# Reading the interface between a minibinder and a RelE/ParE family toxin

The target is a type II toxin-antitoxin system RelE/ParE family toxin from Streptomycetaceae: MTDRLTYRLKYDAAAQAVHDALPGPVSELLTRGMAAACEDPLRATEPYGHEDPVMRMVVTERAFAVVLAGHRLRTITVLHISHLD

The starting design is a minibinder of 75 residues: SKMILKYIKKKYKELLKALTKVIKEKGASEDAIDYAEDTLSKVKKIIKAGKEKDFQDAINTLSNLKLLLNLLQSR

Here is the predicted structure of the unmutated complex.
Amino acid sequence: MTDRLTYRLKYDAAAQAVHDALPGPVSELLTRGMAAACEDPLRATEPYGHEDPVMRMVVTERAFAVVLAGHRLRTITVLHISHLD
Amino acid sequence: SKMILKYIKKKYKELLKALTKVIKEKGASEDAIDYAEDTLSKVKKIIKAGKEKDFQDAINTLSNLKLLLNLLQSR
Repeated sequence: MTDRLTYRLKYDAAAQAVHDALPGPVSELLTRGMAAACEDPLRATEPYGHEDPVMRMVVTERAFAVVLAGHRLRTITVLHISHLD
Repeated sequence: SKMILKYIKKKYKELLKALTKVIKEKGASEDAIDYAEDTLSKVKKIIKAGKEKDFQDAINTLSNLKLLLNLLQSR
């Protein structure tokens, strides 16, 4: 059986506002990380907290996002973004 | 031990109540609700079985549920 399509990216409204407010270069790097997480959620993310397949983070040099990798719905849901600068 | 199980039961009850409240008051994505439901159900099953070999897994799961609660409350 062929694997499913890439995961869809979804934002909690507050997290969307934070992403929109990031400096352009920071925002672009984070977007690329999110796209990678949509293609391969477990490989392109790290655990947020103790290891599990759902509560993950997307980490770049200048920001990280806490996401839920919803395997049933095939979604990456962004809950929180921290700008490291 | 009975002390560890008592701790797990206490944290389960606290997180169930707090997650129910924040989801009712502020909403949450379907994925967040699914995660909360699945992980609370997992912990409840561990409590019911009472097998000490599963208690560390319950503690770790409750810790991740606390992280989710903090994220939902901070919105």

The site spans target strands carrying Met55, Val66, Leu68, Thr75, Thr77, Leu79 and His80, and loops carrying Asp12, Tyr48, His50, Asp52, Val54, Arg72 and Leu73. The binder meets it with helices 2 and 3.

All structures and effects on binding here are computed predictions, not laboratory measurements. Each variant is built on and compared with the parent, the best design so far, and its changes are kept only if it ranks higher.

## The contact faces of helices 2 and 3

Binder Leu71, in helix 3, rests against target Tyr48, Val66 and His80. Does changing leucine 71 to serine bring stronger binding than the parent's?

Result: No, predicted binding weakens. Ser71 touches only target Leu79, while binder Arg75 picks up target Ala13. A small polar side chain probably covers this largely nonpolar patch poorly.

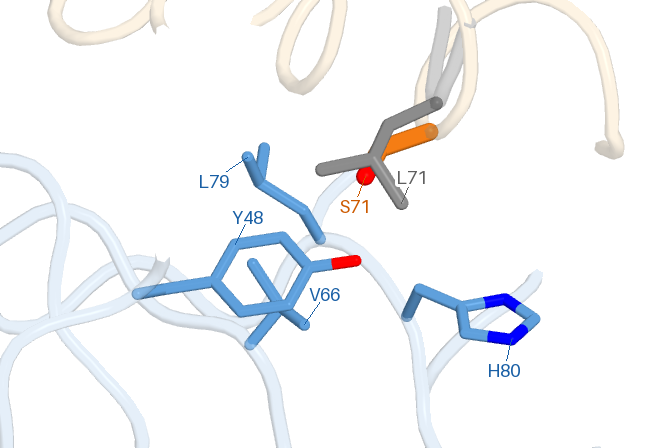
Leucine 71 (gray) to serine (orange), with target Tyr48, Val66, Leu79 and His80 in blue. Each close-up shows one of several predicted models, with close polar atoms joined by dashes; the text counts only contacts that most of the models share.

Binder Glu30, in helix 2, forms a salt bridge with target Arg72 and leans on Leu73. Is glutamate 30 to asparagine likely to hurt the interaction?

Result: Yes, it is predicted to hurt. Asn30 makes no lasting contact, and packing is also lost between binder Tyr35 and target Asp52, and between binder Leu68 and target Met55. Asparagine probably lacks the reach and charge to engage the Arg72 loop.

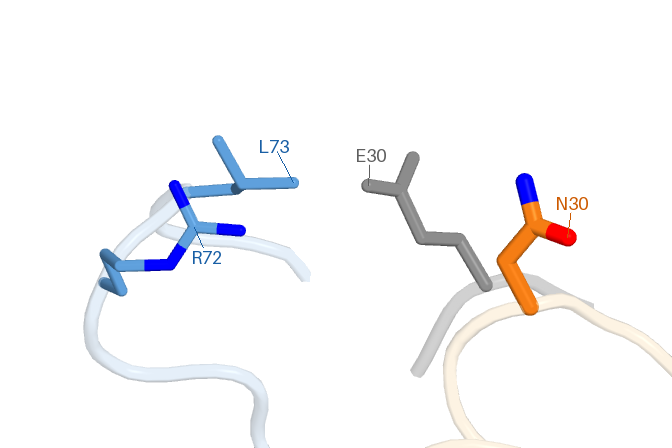
Glutamate 30 to asparagine, with target Arg72 and Leu73.

This variant pairs isoleucine 33 to valine with leucine 71 to isoleucine. Ile33 has no regular target partner, while Leu71 meets target Tyr48, Val66 and His80. Which binds more strongly, variant or parent?

Result: Neither; they look equivalent in the prediction, so the parent stays. Val33 remains out of contact, and Ile71 trades target Tyr48 for Leu79. A nonpolar side chain of equal size seems to cover the patch comparably.

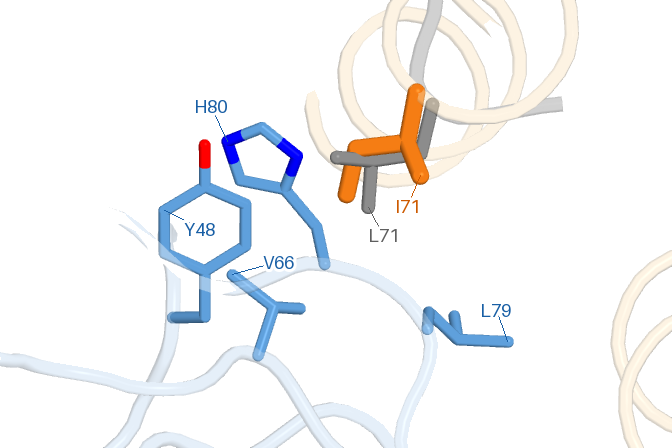
Leucine 71 to isoleucine, with target Tyr48, Val66, Leu79 and His80.

Binder Asp31, in helix 2, lies against target Leu68 and hydrogen bonds to Thr75 and Thr77. With aspartate 31 to asparagine, does the binder become less sticky?

Result: No, it is predicted to become stickier, and Asn31 is carried forward. It keeps the contacts with target Leu68 and Thr77 and bonds to the backbone of Thr75, although binder Arg75 loses its salt bridge to target Asp12. Unlike a carboxylate, an amide can donate a hydrogen bond to a backbone carbonyl, and it costs less to bury. Either could explain the gain.

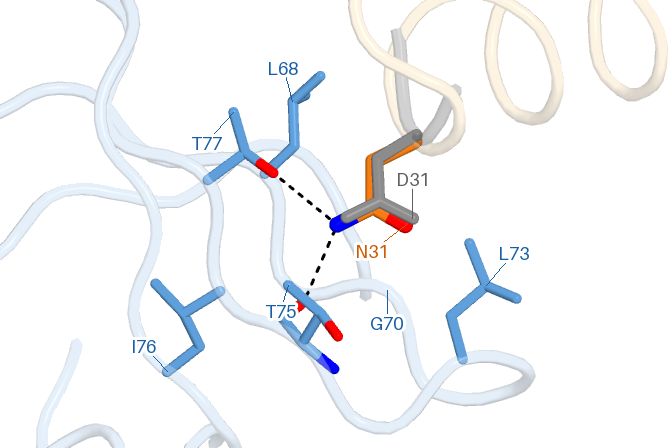
Aspartate 31 to asparagine, with target Leu68, Thr75 and Thr77.

## Helix 3 and the binder's tail

Binder Asn60, in helix 3, sits against target His50. Does asparagine 60 to alanine strengthen binding?

Result: No; computed binding matches the parent's. Ala60 still touches His50, which suggests that the amide adds little.

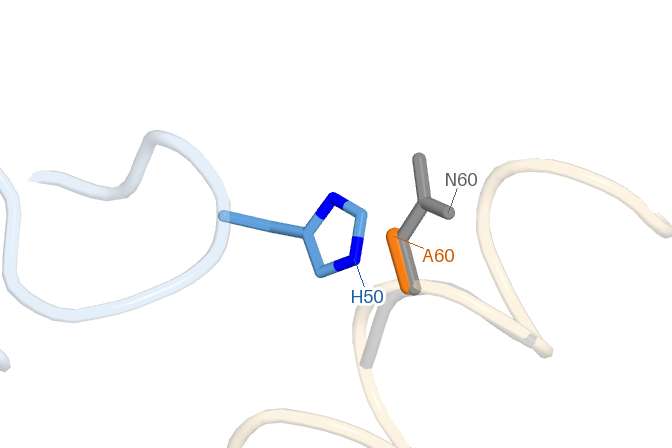
Asparagine 60 to alanine, beside target His50.

Arg75, at the binder's tail, now only grazes target Asp12. Is arginine 75 to isoleucine likely to harm the interaction?

Result: Yes, the prediction is that it does. Ile75 finds no stable partner. Even without a firm salt bridge, a positive charge near Asp12 may be useful.

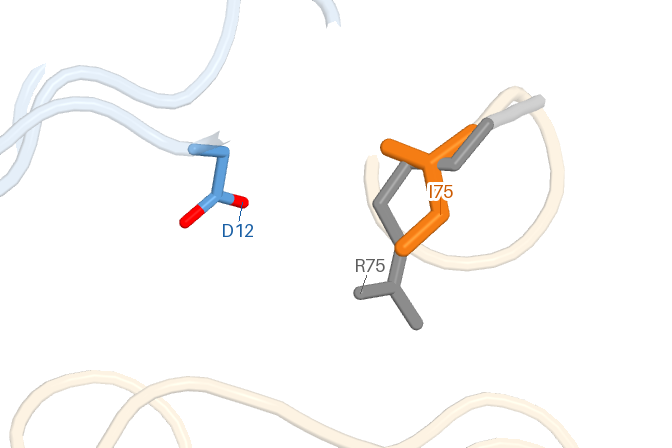
Arginine 75 to isoleucine, with target Asp12.

Now take asparagine 60 to leucine together with arginine 75 to tryptophan. Asn60 touches target His50, and Arg75 brushes target Asp12. Which design binds more strongly?

Result: The parent, by a wide predicted margin. Leu60 keeps His50, and Trp75 just reaches target Ala14. Lost charge and exposed nonpolar bulk may both matter, but we cannot divide the blame between the changes.

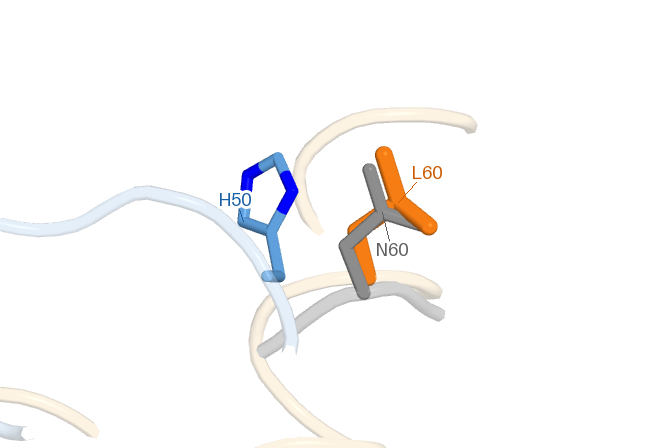
Asparagine 60 to leucine, beside target His50.

Binder Leu67, in helix 3, lies against target Tyr48. With leucine 67 to aspartate, does the binder lose stickiness?

Result: Yes, it is modelled as far less sticky. Asp67 only skims target Tyr48 and Met55, and binder Asn64 loses its hydrogen bond to target Asp52, although the tail's salt bridge to target Asp12 returns. A short, charged side chain is probably a poor partner for the aromatic ring, and it may repel Asp52.

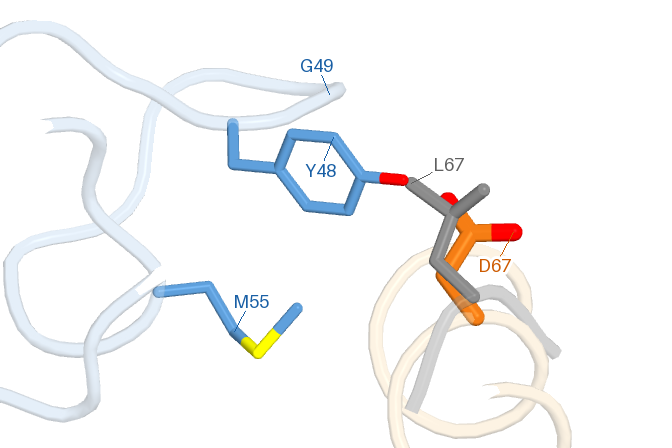
Leucine 67 to aspartate, with target Tyr48, Gly49 and Met55.

## The target's strands and the His50 loop

Binder Tyr35, in helix 2, hydrogen bonds to target Asp52 and nestles against Asp52, Val54 and Met55; binder Arg75 grazes target Asp12. Does tyrosine 35 to valine, with arginine 75 to tyrosine, bring stronger binding?

Result: No, predicted binding weakens sharply. The binder cannot be placed reliably, so there are no new contacts to read. Losing the ring and hydroxyl at 35 is a plausible cause, but this pair does not isolate it.

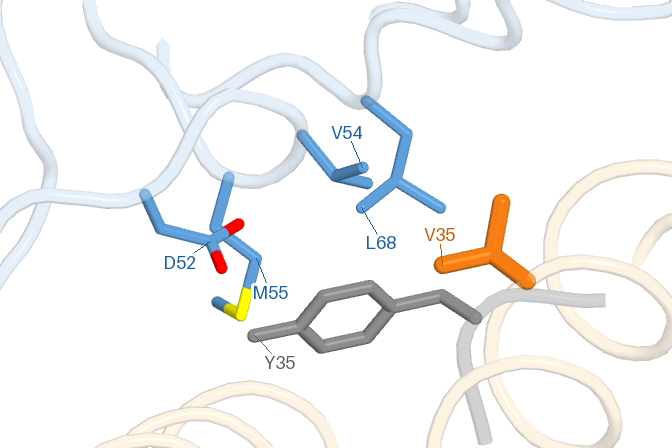
Tyrosine 35 to valine, with target Asp52, Val54, Met55 and Leu68.

Binder Asn31 touches target Leu68 and bonds to Thr77 and the Thr75 backbone. Would asparagine 31 to glutamine hurt the interaction?

Result: Yes, it is expected to hurt badly. Gln31 merely rests on target Thr77, without the hydrogen bonds, while binder Tyr35 gains contact with target Leu68. The extra methylene probably carries the same amide past its partners.

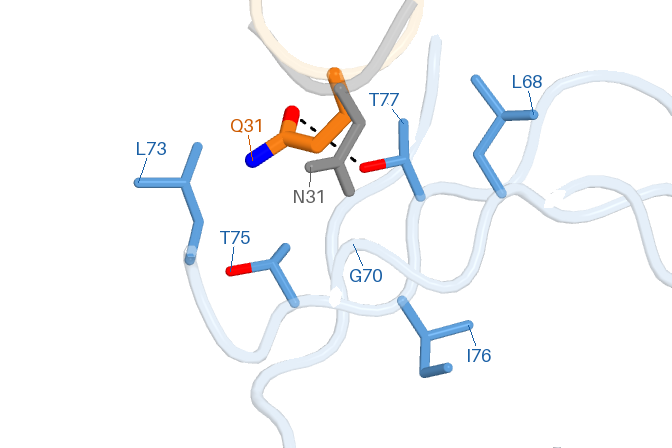
Asparagine 31 to glutamine, with target Leu68, Thr75 and Thr77.

Consider leucine 71 to serine again, now in the Asn31 parent, where Leu71 touches target Val66 and His80. Which holds the target more strongly, variant or parent?

Result: The parent is predicted to bind more strongly. Ser71 touches target Leu79 and hydrogen bonds to His80, but that bond apparently does not repay the lost nonpolar packing.

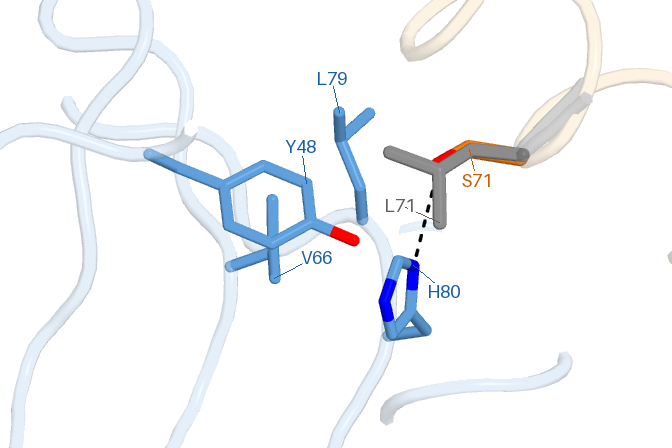
Leucine 71 to serine, with target Tyr48, Val66, Leu79 and His80.

Binder Asn60 has target His50 as its only partner. With asparagine 60 to arginine, is the binder less sticky?

Result: Yes, less sticky in the prediction. Arg60 still meets His50, and binder Asn31 adds packing against target Thr77, so the contacts do not explain the loss. Since alanine is tolerated, size or positive charge may be the difficulty.

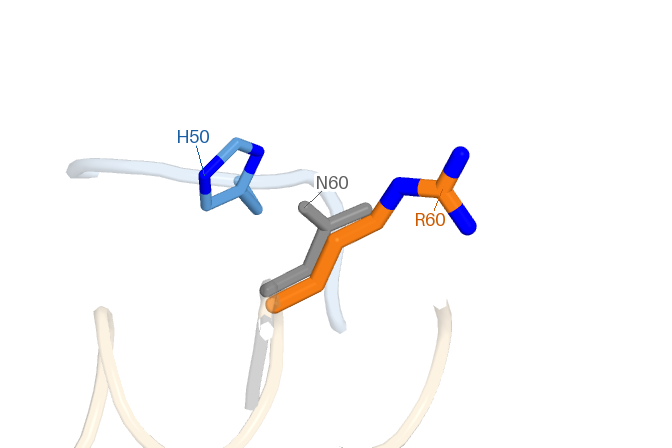
Asparagine 60 to arginine, beside target His50.

## Around the contact face

Binder Lys66, in helix 3, makes no consistent contact with the target. Does lysine 66 to glutamine bring stronger binding?

Result: Yes, stronger binding is predicted, and Gln66 joins Asn31 in the parent. It has no regular target partner either, so contacts do not explain the gain. An effect on overall charge or on the helix is possible.

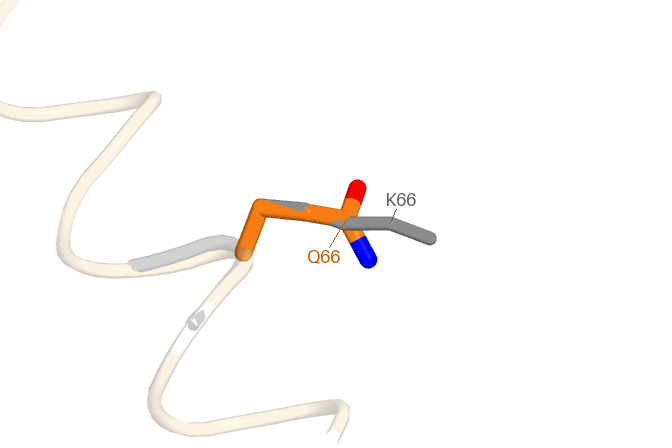
Lysine 66 to glutamine, with no target residue close enough to draw.

Binder Leu16, in helix 1, lies away from the target. Is leucine 16 to phenylalanine likely to hurt?

Result: No, the modelled interaction stays about the same. Phe16 also lies clear of the target, and the binder seems to accommodate the ring.

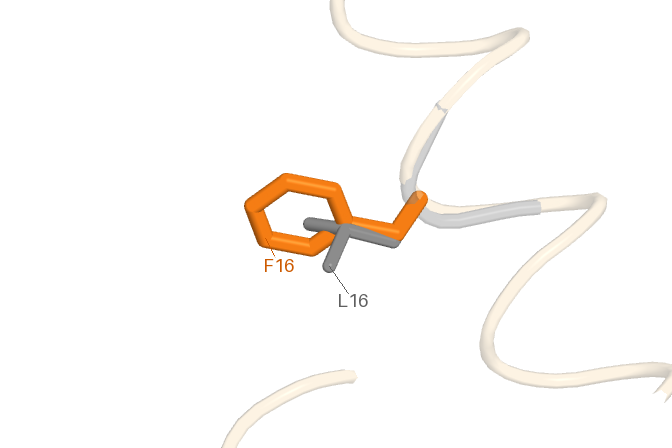
Leucine 16 to phenylalanine, with no target residue nearby.

Binder Thr61, in helix 3, has no lasting hold on the target. Which binds more strongly, the parent or the variant with threonine 61 to isoleucine?

Result: Neither; their computed binding is similar. Ile61 does not engage the target, so its added nonpolar surface presumably goes unused.

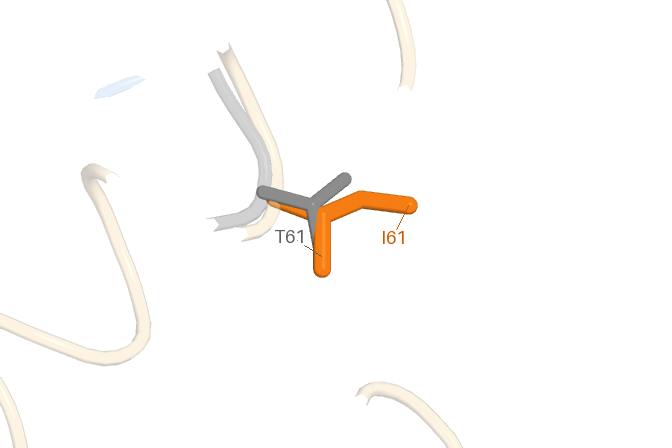
Threonine 61 to isoleucine, with no target residue in range.

## The nonpolar patch and its rim

In helix 3, the binder's Leu68 rests on target Met55, and its Leu71 on target Val66 and His80. With leucine 68 to phenylalanine and leucine 71 to methionine, does the binder become less sticky?

Result: Yes, predicted stickiness falls steeply, and no trustworthy arrangement of the complex emerges. Both replacements are nonpolar, so shape probably matters too, though either change could be responsible.

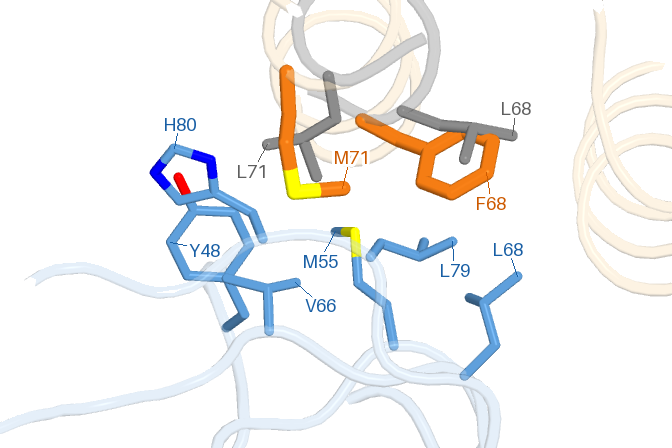
Binder leucine 68 to phenylalanine and leucine 71 to methionine, with target Tyr48, Met55, Val66 and His80.

Binder Ile4, in helix 1, has no regular target contact, while Leu71 meets target Val66 and His80. Does isoleucine 4 to glutamate, with leucine 71 to isoleucine, strengthen binding?

Result: Yes, predicted binding is stronger, and both changes enter the parent. Glu4 stays out of contact, and Ile71 adds target Leu79 while keeping Val66 and His80. Broader packing may help, but Ile71 gives no gain in its earlier pairing with Val33, so neither change can be credited alone.

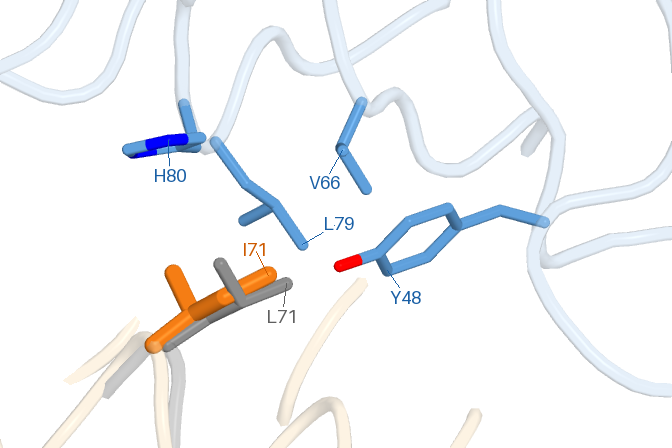
Leucine 71 to isoleucine, with target Tyr48, Val66, Leu79 and His80.

Binder Ser29, in a loop, lightly brushes target Asp12 and Thr77. Would serine 29 to glutamine harm the interaction?

Result: No, it is expected to stay about the same, and the parent keeps Ser29. Gln29 settles against both residues, and binder Arg75 regains its salt bridge to target Asp12. These added contacts may be too exposed to water to contribute much.

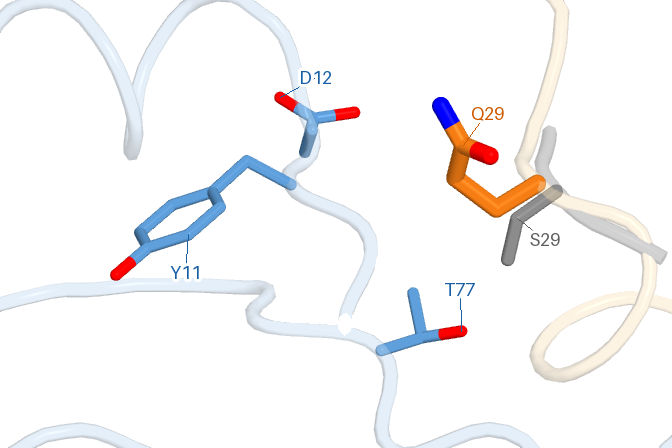
Serine 29 to glutamine, with target Tyr11, Asp12 and Thr77.

Binder Tyr35 bonds to target Asp52 and lies against Asp52, Val54, Met55 and Leu68; binder Ile71 covers target Val66, Leu79 and His80. If we combine tyrosine 35 to tryptophan with isoleucine 71 to tryptophan, which design binds more strongly?

Result: The parent is predicted to bind far more strongly. Trp35 keeps its other partners but loses target Leu68, and Trp71 exchanges target Val66 for Tyr48. Binder Asp38 gains a salt bridge to target Arg72, while binder Asn64 loses its bond to target Asp52. One or both large rings may shift the helices out of position.

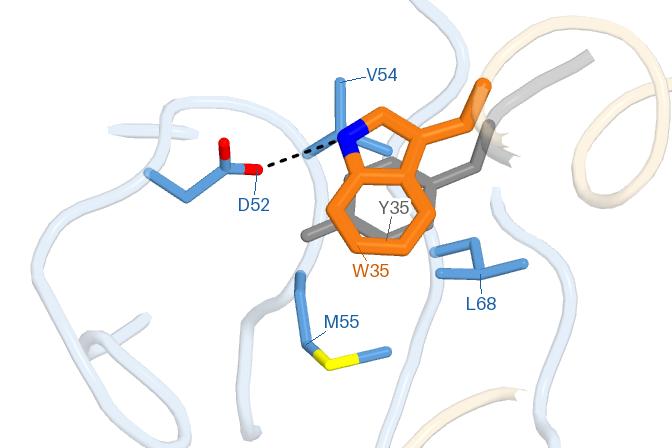
Tyrosine 35 to tryptophan, with target Asp52, Val54, Met55 and Leu68.

## The whole interface

The best design carries isoleucine 4 to glutamate, aspartate 31 to asparagine, lysine 66 to glutamine and leucine 71 to isoleucine. It ranks far above the start in predicted binding, and its interface is modelled with confidence.

Its sequence is: SKMELKYIKKKYKELLKALTKVIKEKGASENAIDYAEDTLSKVKKIIKAGKEKDFQDAINTLSNLQLLLNILQSR

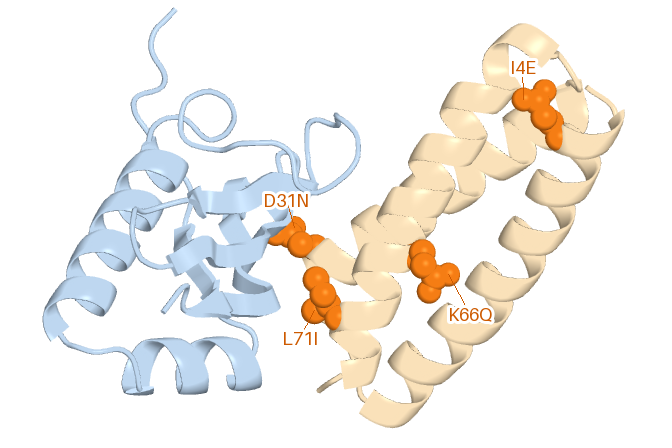
The final complex, with the target pale blue, the binder pale orange and side chains that differ from the start as orange spheres.

What, then, does this target want? On binder helix 2, the predictions favor asparagine at 31, a short neutral amide that bonds to target Thr77 and the Thr75 backbone. They favor glutamate over asparagine at 30, which in the best design touches target Leu73 while binder Asp34 pairs with target Arg72. Tyrosine at 35 supplies both a hydrogen bond to target Asp52 and a ring for the neighboring nonpolar surface, though it is only ever replaced alongside another change.

On helix 3, they favor medium-sized aliphatic side chains: Leu67 against target Tyr48, Leu68 against target Met55, and isoleucine or leucine at 71 over target Val66 and His80. Binder Asn64, never varied, bonds to target Asp52 and the His50 backbone, and asparagine or alanine suffices at 60. Outside the main contacts, glutamine is preferred to lysine at 66, and arginine to isoleucine at 75.

The predictions argue against a longer amide at 31, arginine at 60, aspartate at 67 and serine at 71. Bulkier aromatics at 35, 68, 71 and 75 also look best avoided, although that evidence comes only from paired changes.